A binder at this site has to satisfy two kinds of chemistry at once: a strand edge whose backbone needs hydrogen-bond partners, and neighbouring helices whose largely nonpolar faces are bordered by charges. The target is a short chain dehydrogenase from Rhodococcus, and the binder is an 83-residue minibinder.

Target sequence: MLTGAPRFSGRSSLPNQASYVASKHGVIGLTKAAALEYSAAGVRVNAVCPGVVRTAMIEEVAATDDTFMDKMHAMHAIGRIAEVDEIADAVLWLASPASSFVTGTALSVDGAYTAS

Starting binder: LRVRVTIKNFILIFHVEDDPNGGRNLVVMIREKGEPEPIAIVIQFKKPPSDDAIKAARKRIIRLARIFLGGDDDDDDDEEEEQ

Every structure and effect on binding here is a computed estimate, not a measurement. At the start, the binder's fourth strand pairs with target residues R44 to V48, while its helix lies across target G26 to Y38. Each mutant is built on the running best, initially the starting binder, and replaces it only if predicted to bind better. All changes are in the binder.

Problem: Where does the E17->N, K46->F, A56->M mutant stand against the running best in predicted binding?

Solution: Far behind. On the second strand, E17 grazes target V91, whereas N17 has no steady contact. Loop residue F46 keeps lysine's backbone hydrogen bond and packing with target G42, and M56 in the helix skims target Y38 just as alanine does. Binder R60 stops packing against target E37. These small differences do not explain so large a drop.

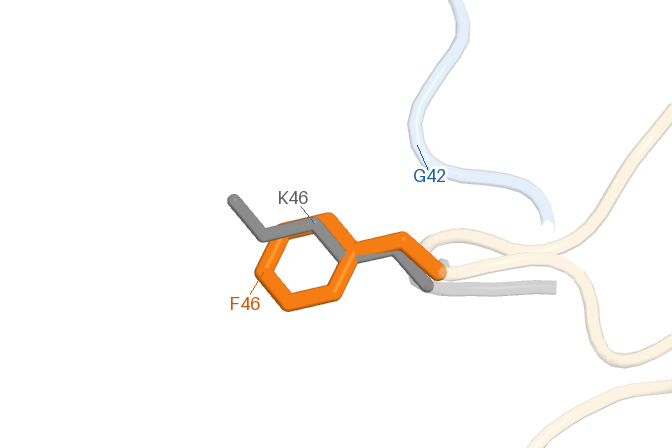
K46->F beside target G42, with the old side chain gray, the new one orange and target residues blue. Only one of the repeated predictions is pictured each time, with dashes for its possible hydrogen bonds; the discussion ignores those that don't recur across predictions.

Problem: How do P38->L, I41->F and L69->N affect the computed favourability of binding?

Solution: It falls sharply, and the mutant cannot be placed reliably on the target. In the running best, loop residue P38 brushes target P50, I41 on the fourth strand rests on target V27 and L30, and L69 in the helix covers target G26 and V27. A bulky ring and a polar amide may both suit this nonpolar patch poorly, but their effects cannot be separated.

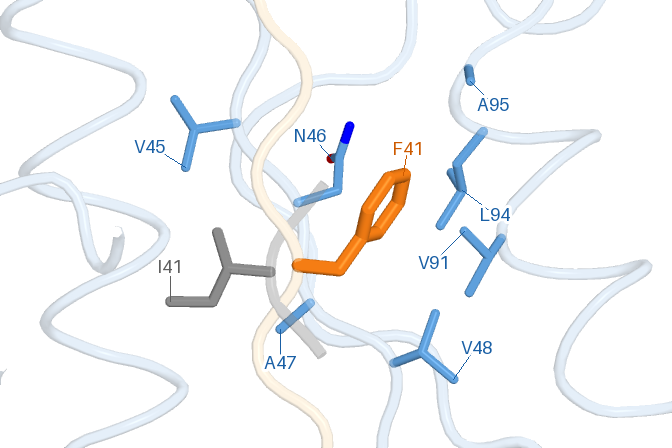
I41->F with target V45 to V48, V91, L94 and A95.

Problem: What is the predicted binding outcome of H15->Y, A65->I and F68->I?

Solution: Greatly impaired binding, with no dependable model of the complex. H15, on the second strand, has no lasting target contact. In the helix, A65 just reaches target L30, and F68 lies over target G29, L30 and A33. Glycine and alanine leave a shallow surface that a flat ring may cover better than branched isoleucine, though any of the changes could be responsible.

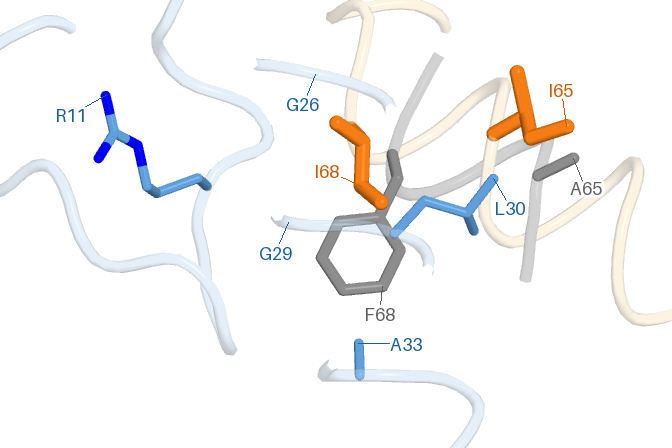
F68->I and A65->I with target R11, G26, G29, L30 and A33.

Problem: How does the G34->Y, I39->E, V42->D mutant compare with the running best in expected affinity?

Solution: It falls far short, and its position on the target is uncertain. Before the changes, the backbone of loop residue G34 hydrogen-bonds to target R7. On the fourth strand, I39 meets target K24, V27 and C49, while V42 pairs with target N46 and nestles against V91, L94 and A95. Stripping water from two carboxylates in such greasy surroundings is a likely cost.

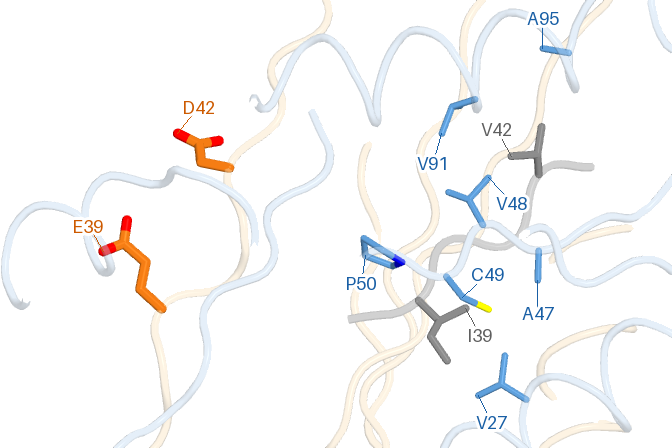
I39->E and V42->D laid onto the earlier design's pose, near target V27, C49, V91 and A95.

Problem: Is the A40->H, Q44->R, A57->P mutant predicted to bind the target worse?

Solution: No, better, and it becomes the running best. On the fourth strand, H40 keeps the backbone bond to target V48 and adds packing against target V91. Binder R44 retains its strand pairing and packing but trades glutamine's side-chain hydrogen bond with target R44 for one to the backbone of target A95, bringing two positive charges close. In the helix, P57 settles against target Y38, which alanine only grazes. Any of these gains could contribute.

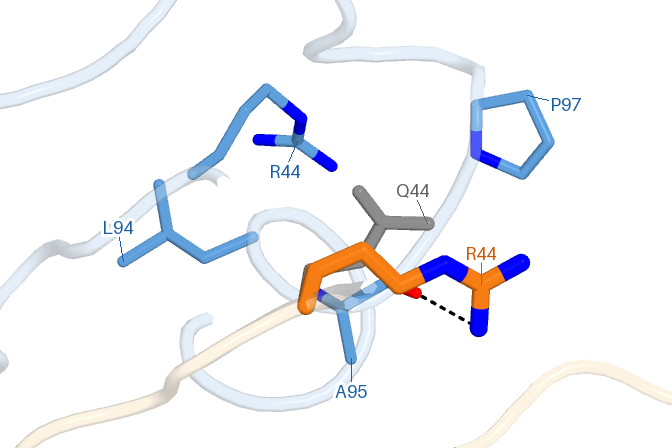
Q44->R with target R44, L94, A95 and P97.

Problem: Do E32->I, P36->R and R60->E weaken or strengthen the modelled association?

Solution: Neither, to any clear degree, so they are not kept. On the third strand, I32 replaces a hydrogen bond to target S23 with packing on target Y20 and S23. Loop residue R36 brushes target I58, M72 and Y113, where proline has no steady contact. In the helix, E60 still lies against target E37 and Y38, but the salt bridge to E37 becomes a meeting of like charges. Either that bridge matters little or the other changes compensate.

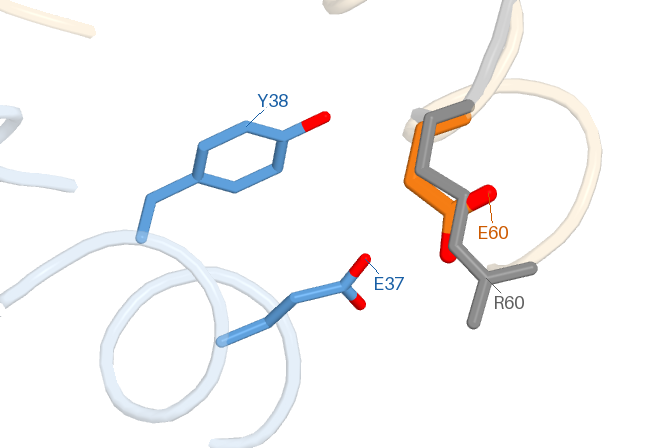
R60->E beside target E37 and Y38.

Problem: Where does the G34->N mutant stand relative to the running best in computed binding?

Solution: About level, and glycine stays. In the running best this loop residue only skims target R7, and asparagine finds no steady partner. Binder K46 also loses its packing on target G42. Neither contact appears to carry much weight.

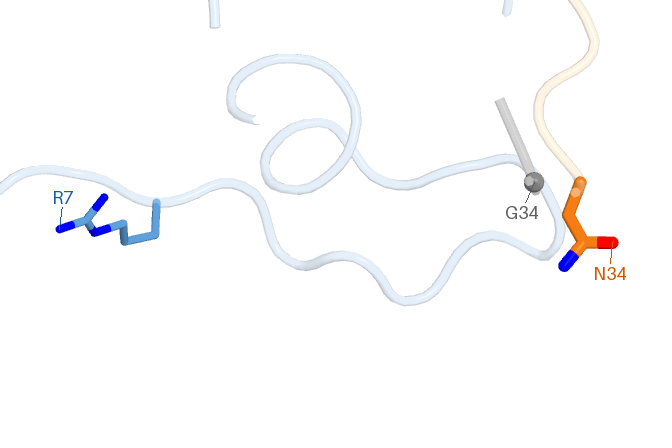
G34->N near target R7.

Problem: How is the predicted favourability of binding affected by R31->L, I43->Q and L64->F?

Solution: It drops steeply, and no trustworthy bound arrangement emerges. In the running best, R31 on the third strand has no regular target contact, I43 on the fourth leans on target V45, and L64 in the helix meets target A34. Glutamine gives up a nonpolar, strand-favouring side chain, which may hurt, but the blame cannot be assigned.

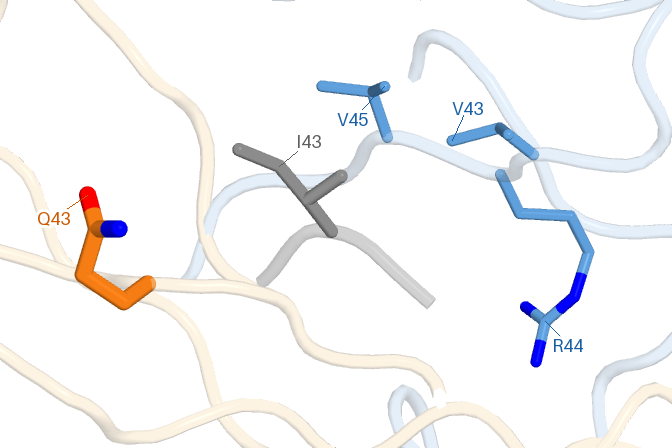
I43->Q laid onto the earlier design's pose, beside target V43, R44 and V45.

Problem: What binding outcome is expected from E17->L?

Solution: Improved binding, and L17 joins the running best. Glutamate at this second-strand position has no steady target contact, while leucine lightly touches target V91, L92 and A95. Binder N25 gains a hydrogen bond to the backbone of target A95, and binder I39 gains packing on target K24. A nonpolar side chain probably suits this hydrophobic rim better than a charged or polar one, and may help its neighbours settle.

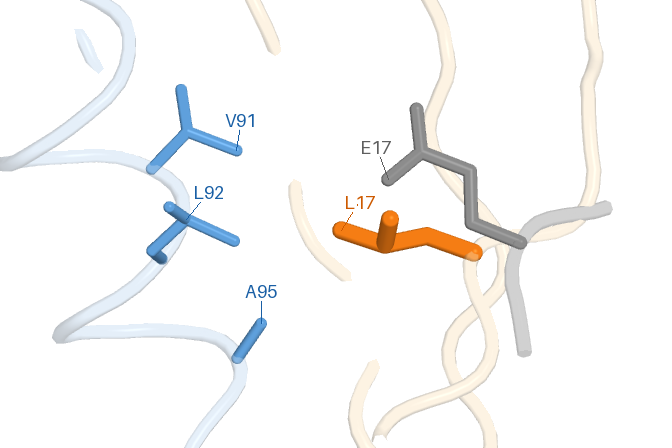
E17->L with target V91, L92 and A95.

Problem: How does the R44->Q mutant compare with the running best in predicted affinity?

Solution: It falls short. Glutamine preserves the strand pairing with target R44 and the packing on target R44 and A95, and it relieves the like-charge contact. However, the hydrogen bond to the backbone of target A95 disappears, and binder I39 slips off target K24. The larger side chain's fit beside A95 seems worth more than the repulsion costs.

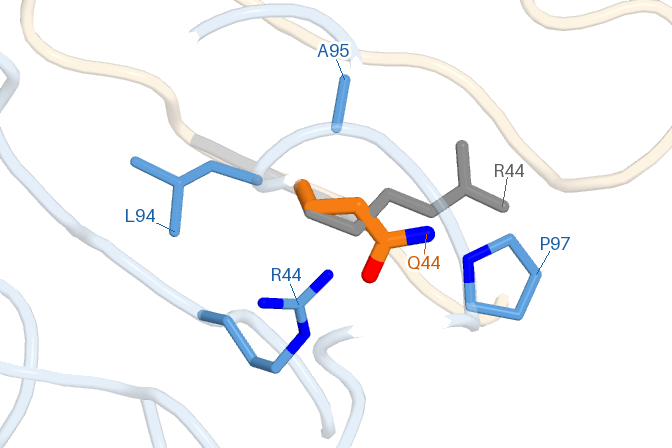
R44->Q with target R44, L94, A95 and P97.

Problem: Is the E35->K mutant expected to bind the target worse?

Solution: No, about equally, and the change is not adopted. Loop residue E35 makes only a glancing contact with target Y20, and lysine makes no lasting one. With so little interaction, the sign of the charge here seems unimportant.

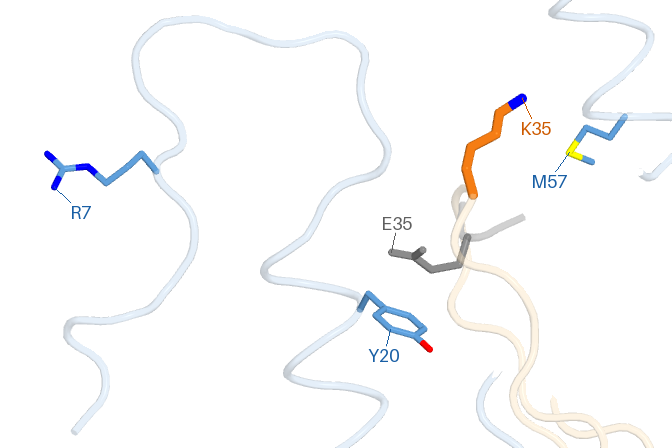
E35->K near target R7, Y20 and M57.

Problem: Do E35->I, I39->V and F45->Y weaken or strengthen the computed association?

Solution: They weaken it greatly. In the loop, I35 packs against target P15 and Y20, going beyond glutamate's light touch. On the fourth strand, the shorter V39 holds target V27 and C49 but no longer reaches K24, and Y45 sits on target V43 as phenylalanine does. Lost reach or an awkwardly placed hydroxyl could matter, but the contacts hardly account for the size of the fall.

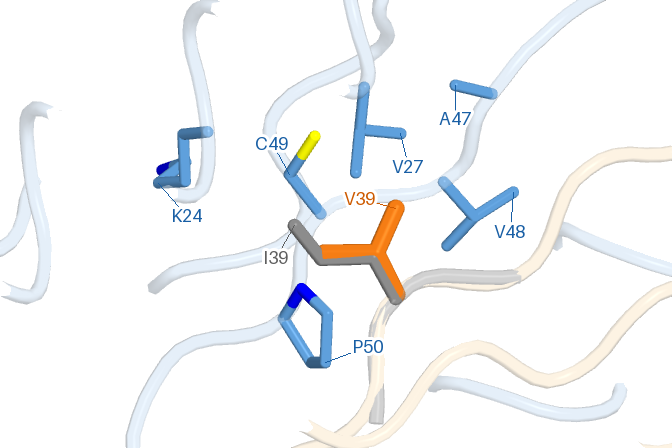
I39->V with target K24, V27 and A47 to P50.

Problem: Where does the L64->Q mutant stand against the running best in modelled binding?

Solution: Behind it. From the helix, leucine lies against target L30 and A34. Glutamine keeps A34 and hydrogen-bonds to target E37 but lets go of L30, and binder K46 loses its backbone bond to target G42. The new polar bond apparently does not repay the loss of leucine's nonpolar fit.

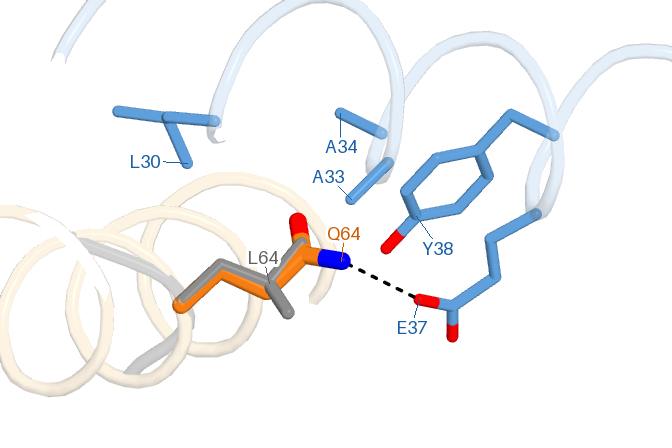
L64->Q with target L30, A33, A34, E37 and Y38.

Problem: How do E37->R, I39->T and L64->F affect the expected favourability of binding?

Solution: It goes down. Binder E37, in a loop, packs on target V53 and hydrogen-bonds to its backbone. Arginine instead bonds to target Y20 and spreads over Y20, G51, V52 and Y113, close to the like charge of target K24. T39 keeps only target V27, losing K24 and C49, while F64 adds target A33 and E37 to leucine's partners. Charge repulsion and thinner packing at position 39 are both plausible costs.

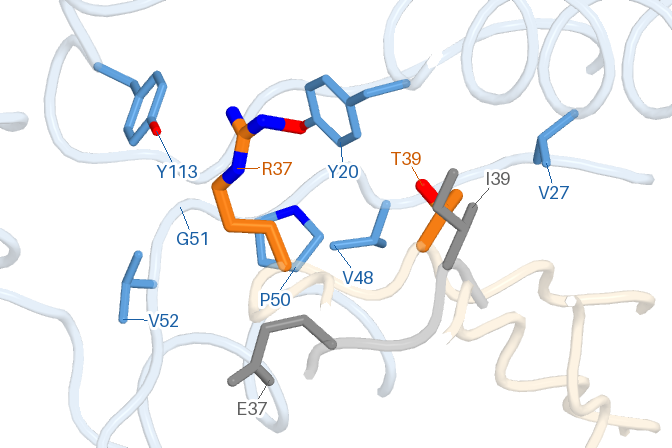
E37->R and I39->T with target Y20, V27, G51, V52 and Y113.

Problem: What is the computed binding outcome of I39->M, R44->Y and A65->V?

Solution: Essentially unchanged binding, so the running best stays. M39 keeps isoleucine's partners and adds target S23. Y44 gives up both the hydrogen bond to target A95 and the like-charge contact, and extends its packing to target S96. V65, like alanine, only brushes target L30. Elsewhere, packing gains by binder N21, F68 and L69 accompany losses by binder I30, K46 and L64. Large side chains seem tolerable at 39 and 44, although opposing effects may cancel.

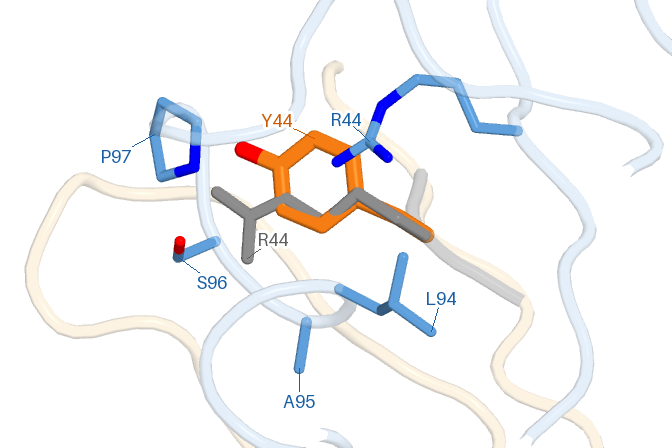
R44->Y with target R44 and L94 to P97.

Problem: How does the L64->F mutant compare with the running best in expected affinity?

Solution: It falls short. Phenylalanine keeps target L30 and A34 and also reaches target A33 and E37, so the wider contact does not explain the decline. Since glutamine also fares worse here, the spot probably prefers leucine's size and shape as well as its nonpolar character.

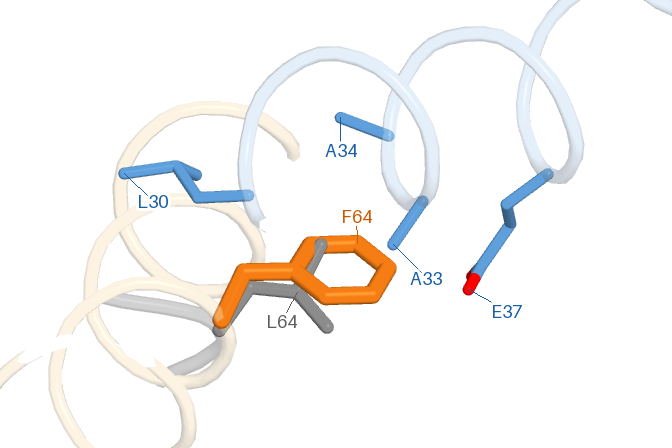
L64->F with target L30, A33, A34 and E37.

Problem: Is the L69->A mutant predicted to bind the target worse?

Solution: Yes, far worse. Leucine in the helix covers target G26, whereas alanine holds no steady contact. Binder F68 picks up G26, but binder I41, R60 and L64 lose their packing on target L30, Y38 and A34, respectively. Glycine offers no side chain, so the binder probably has to supply the bulk, and removing it seems to unseat the surrounding interface.

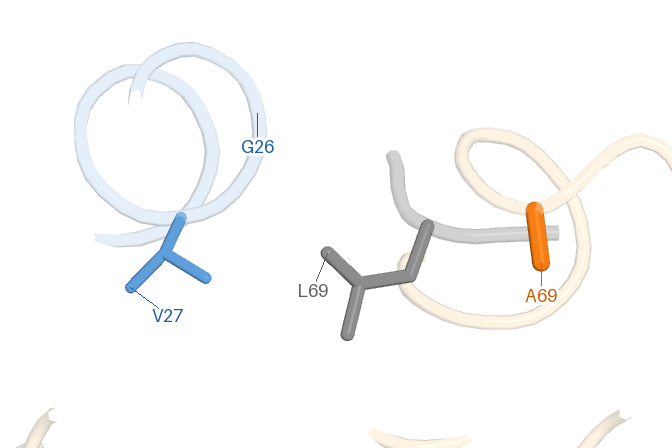
L69->A beside target G26 and V27.

Problem: Do H40->T, R44->Q and L64->K weaken or strengthen the predicted association?

Solution: They weaken it greatly. T40 retains the backbone bond to target V48 and the packing on V91, while Q44 again loses the hydrogen bond to target A95. K64 keeps leucine's partners, adds target A33 and E37, and forms a salt bridge with E37. R44->Q is unfavourable alone, and placing a charge beside target L30 and A34 may add to the cost despite the bridge.

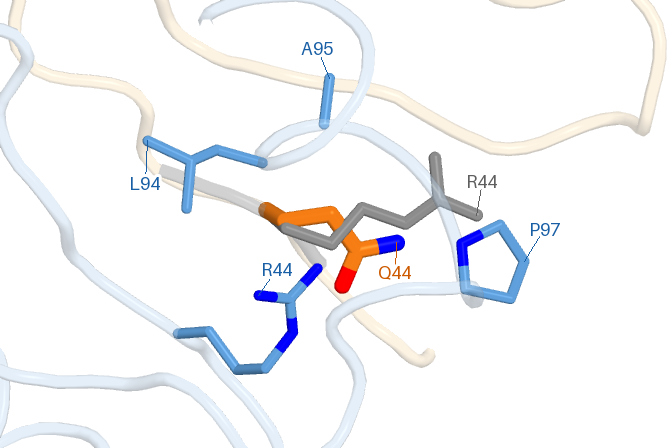
R44->Q with target R44, L94, A95 and P97.

The best design overall carries E17->L, A40->H, Q44->R and A57->P. It is predicted to bind far better than the starting binder, with a confidently modelled interface.

Final binder: LRVRVTIKNFILIFHVLDDPNGGRNLVVMIREKGEPEPIHIVIRFKKPPSDDAIKAPRKRIIRLARIFLGGDDDDDDDEEEEQ

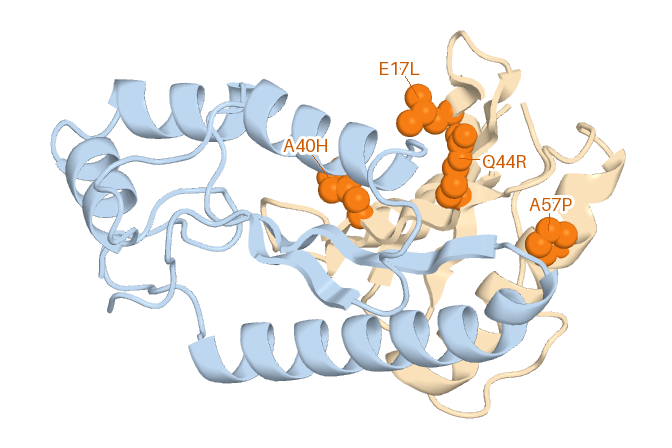
The whole final complex, with the target pale blue, the binder pale orange and side chains that differ from the start as orange spheres.

For this target, the predictions favour a binder strand whose positions 40, 42 and 44 pair with the backbone of target V48, N46 and R44. The best design lines that strand with nonpolar I39, I41, V42, I43 and F45, though these are altered only alongside other changes. Position 39 appears to need enough length to reach target K24. At binder position 44, arginine is favoured over glutamine despite the neighbouring positive charge, and tyrosine may also serve. Leucine is favoured over glutamate at 17, beside target V91, L92 and A95.

On the binder helix, the clearest predicted preferences are for leucine at 64, against target L30 and A34, and at 69, over target G26, with F68 covering the shallow surface between them. Loop positions 34 and 35 look more forgiving. The predictions argue against shrinking L69, enlarging L64, or putting polar and charged groups into the nonpolar contacts, even when they bring a new hydrogen bond or salt bridge.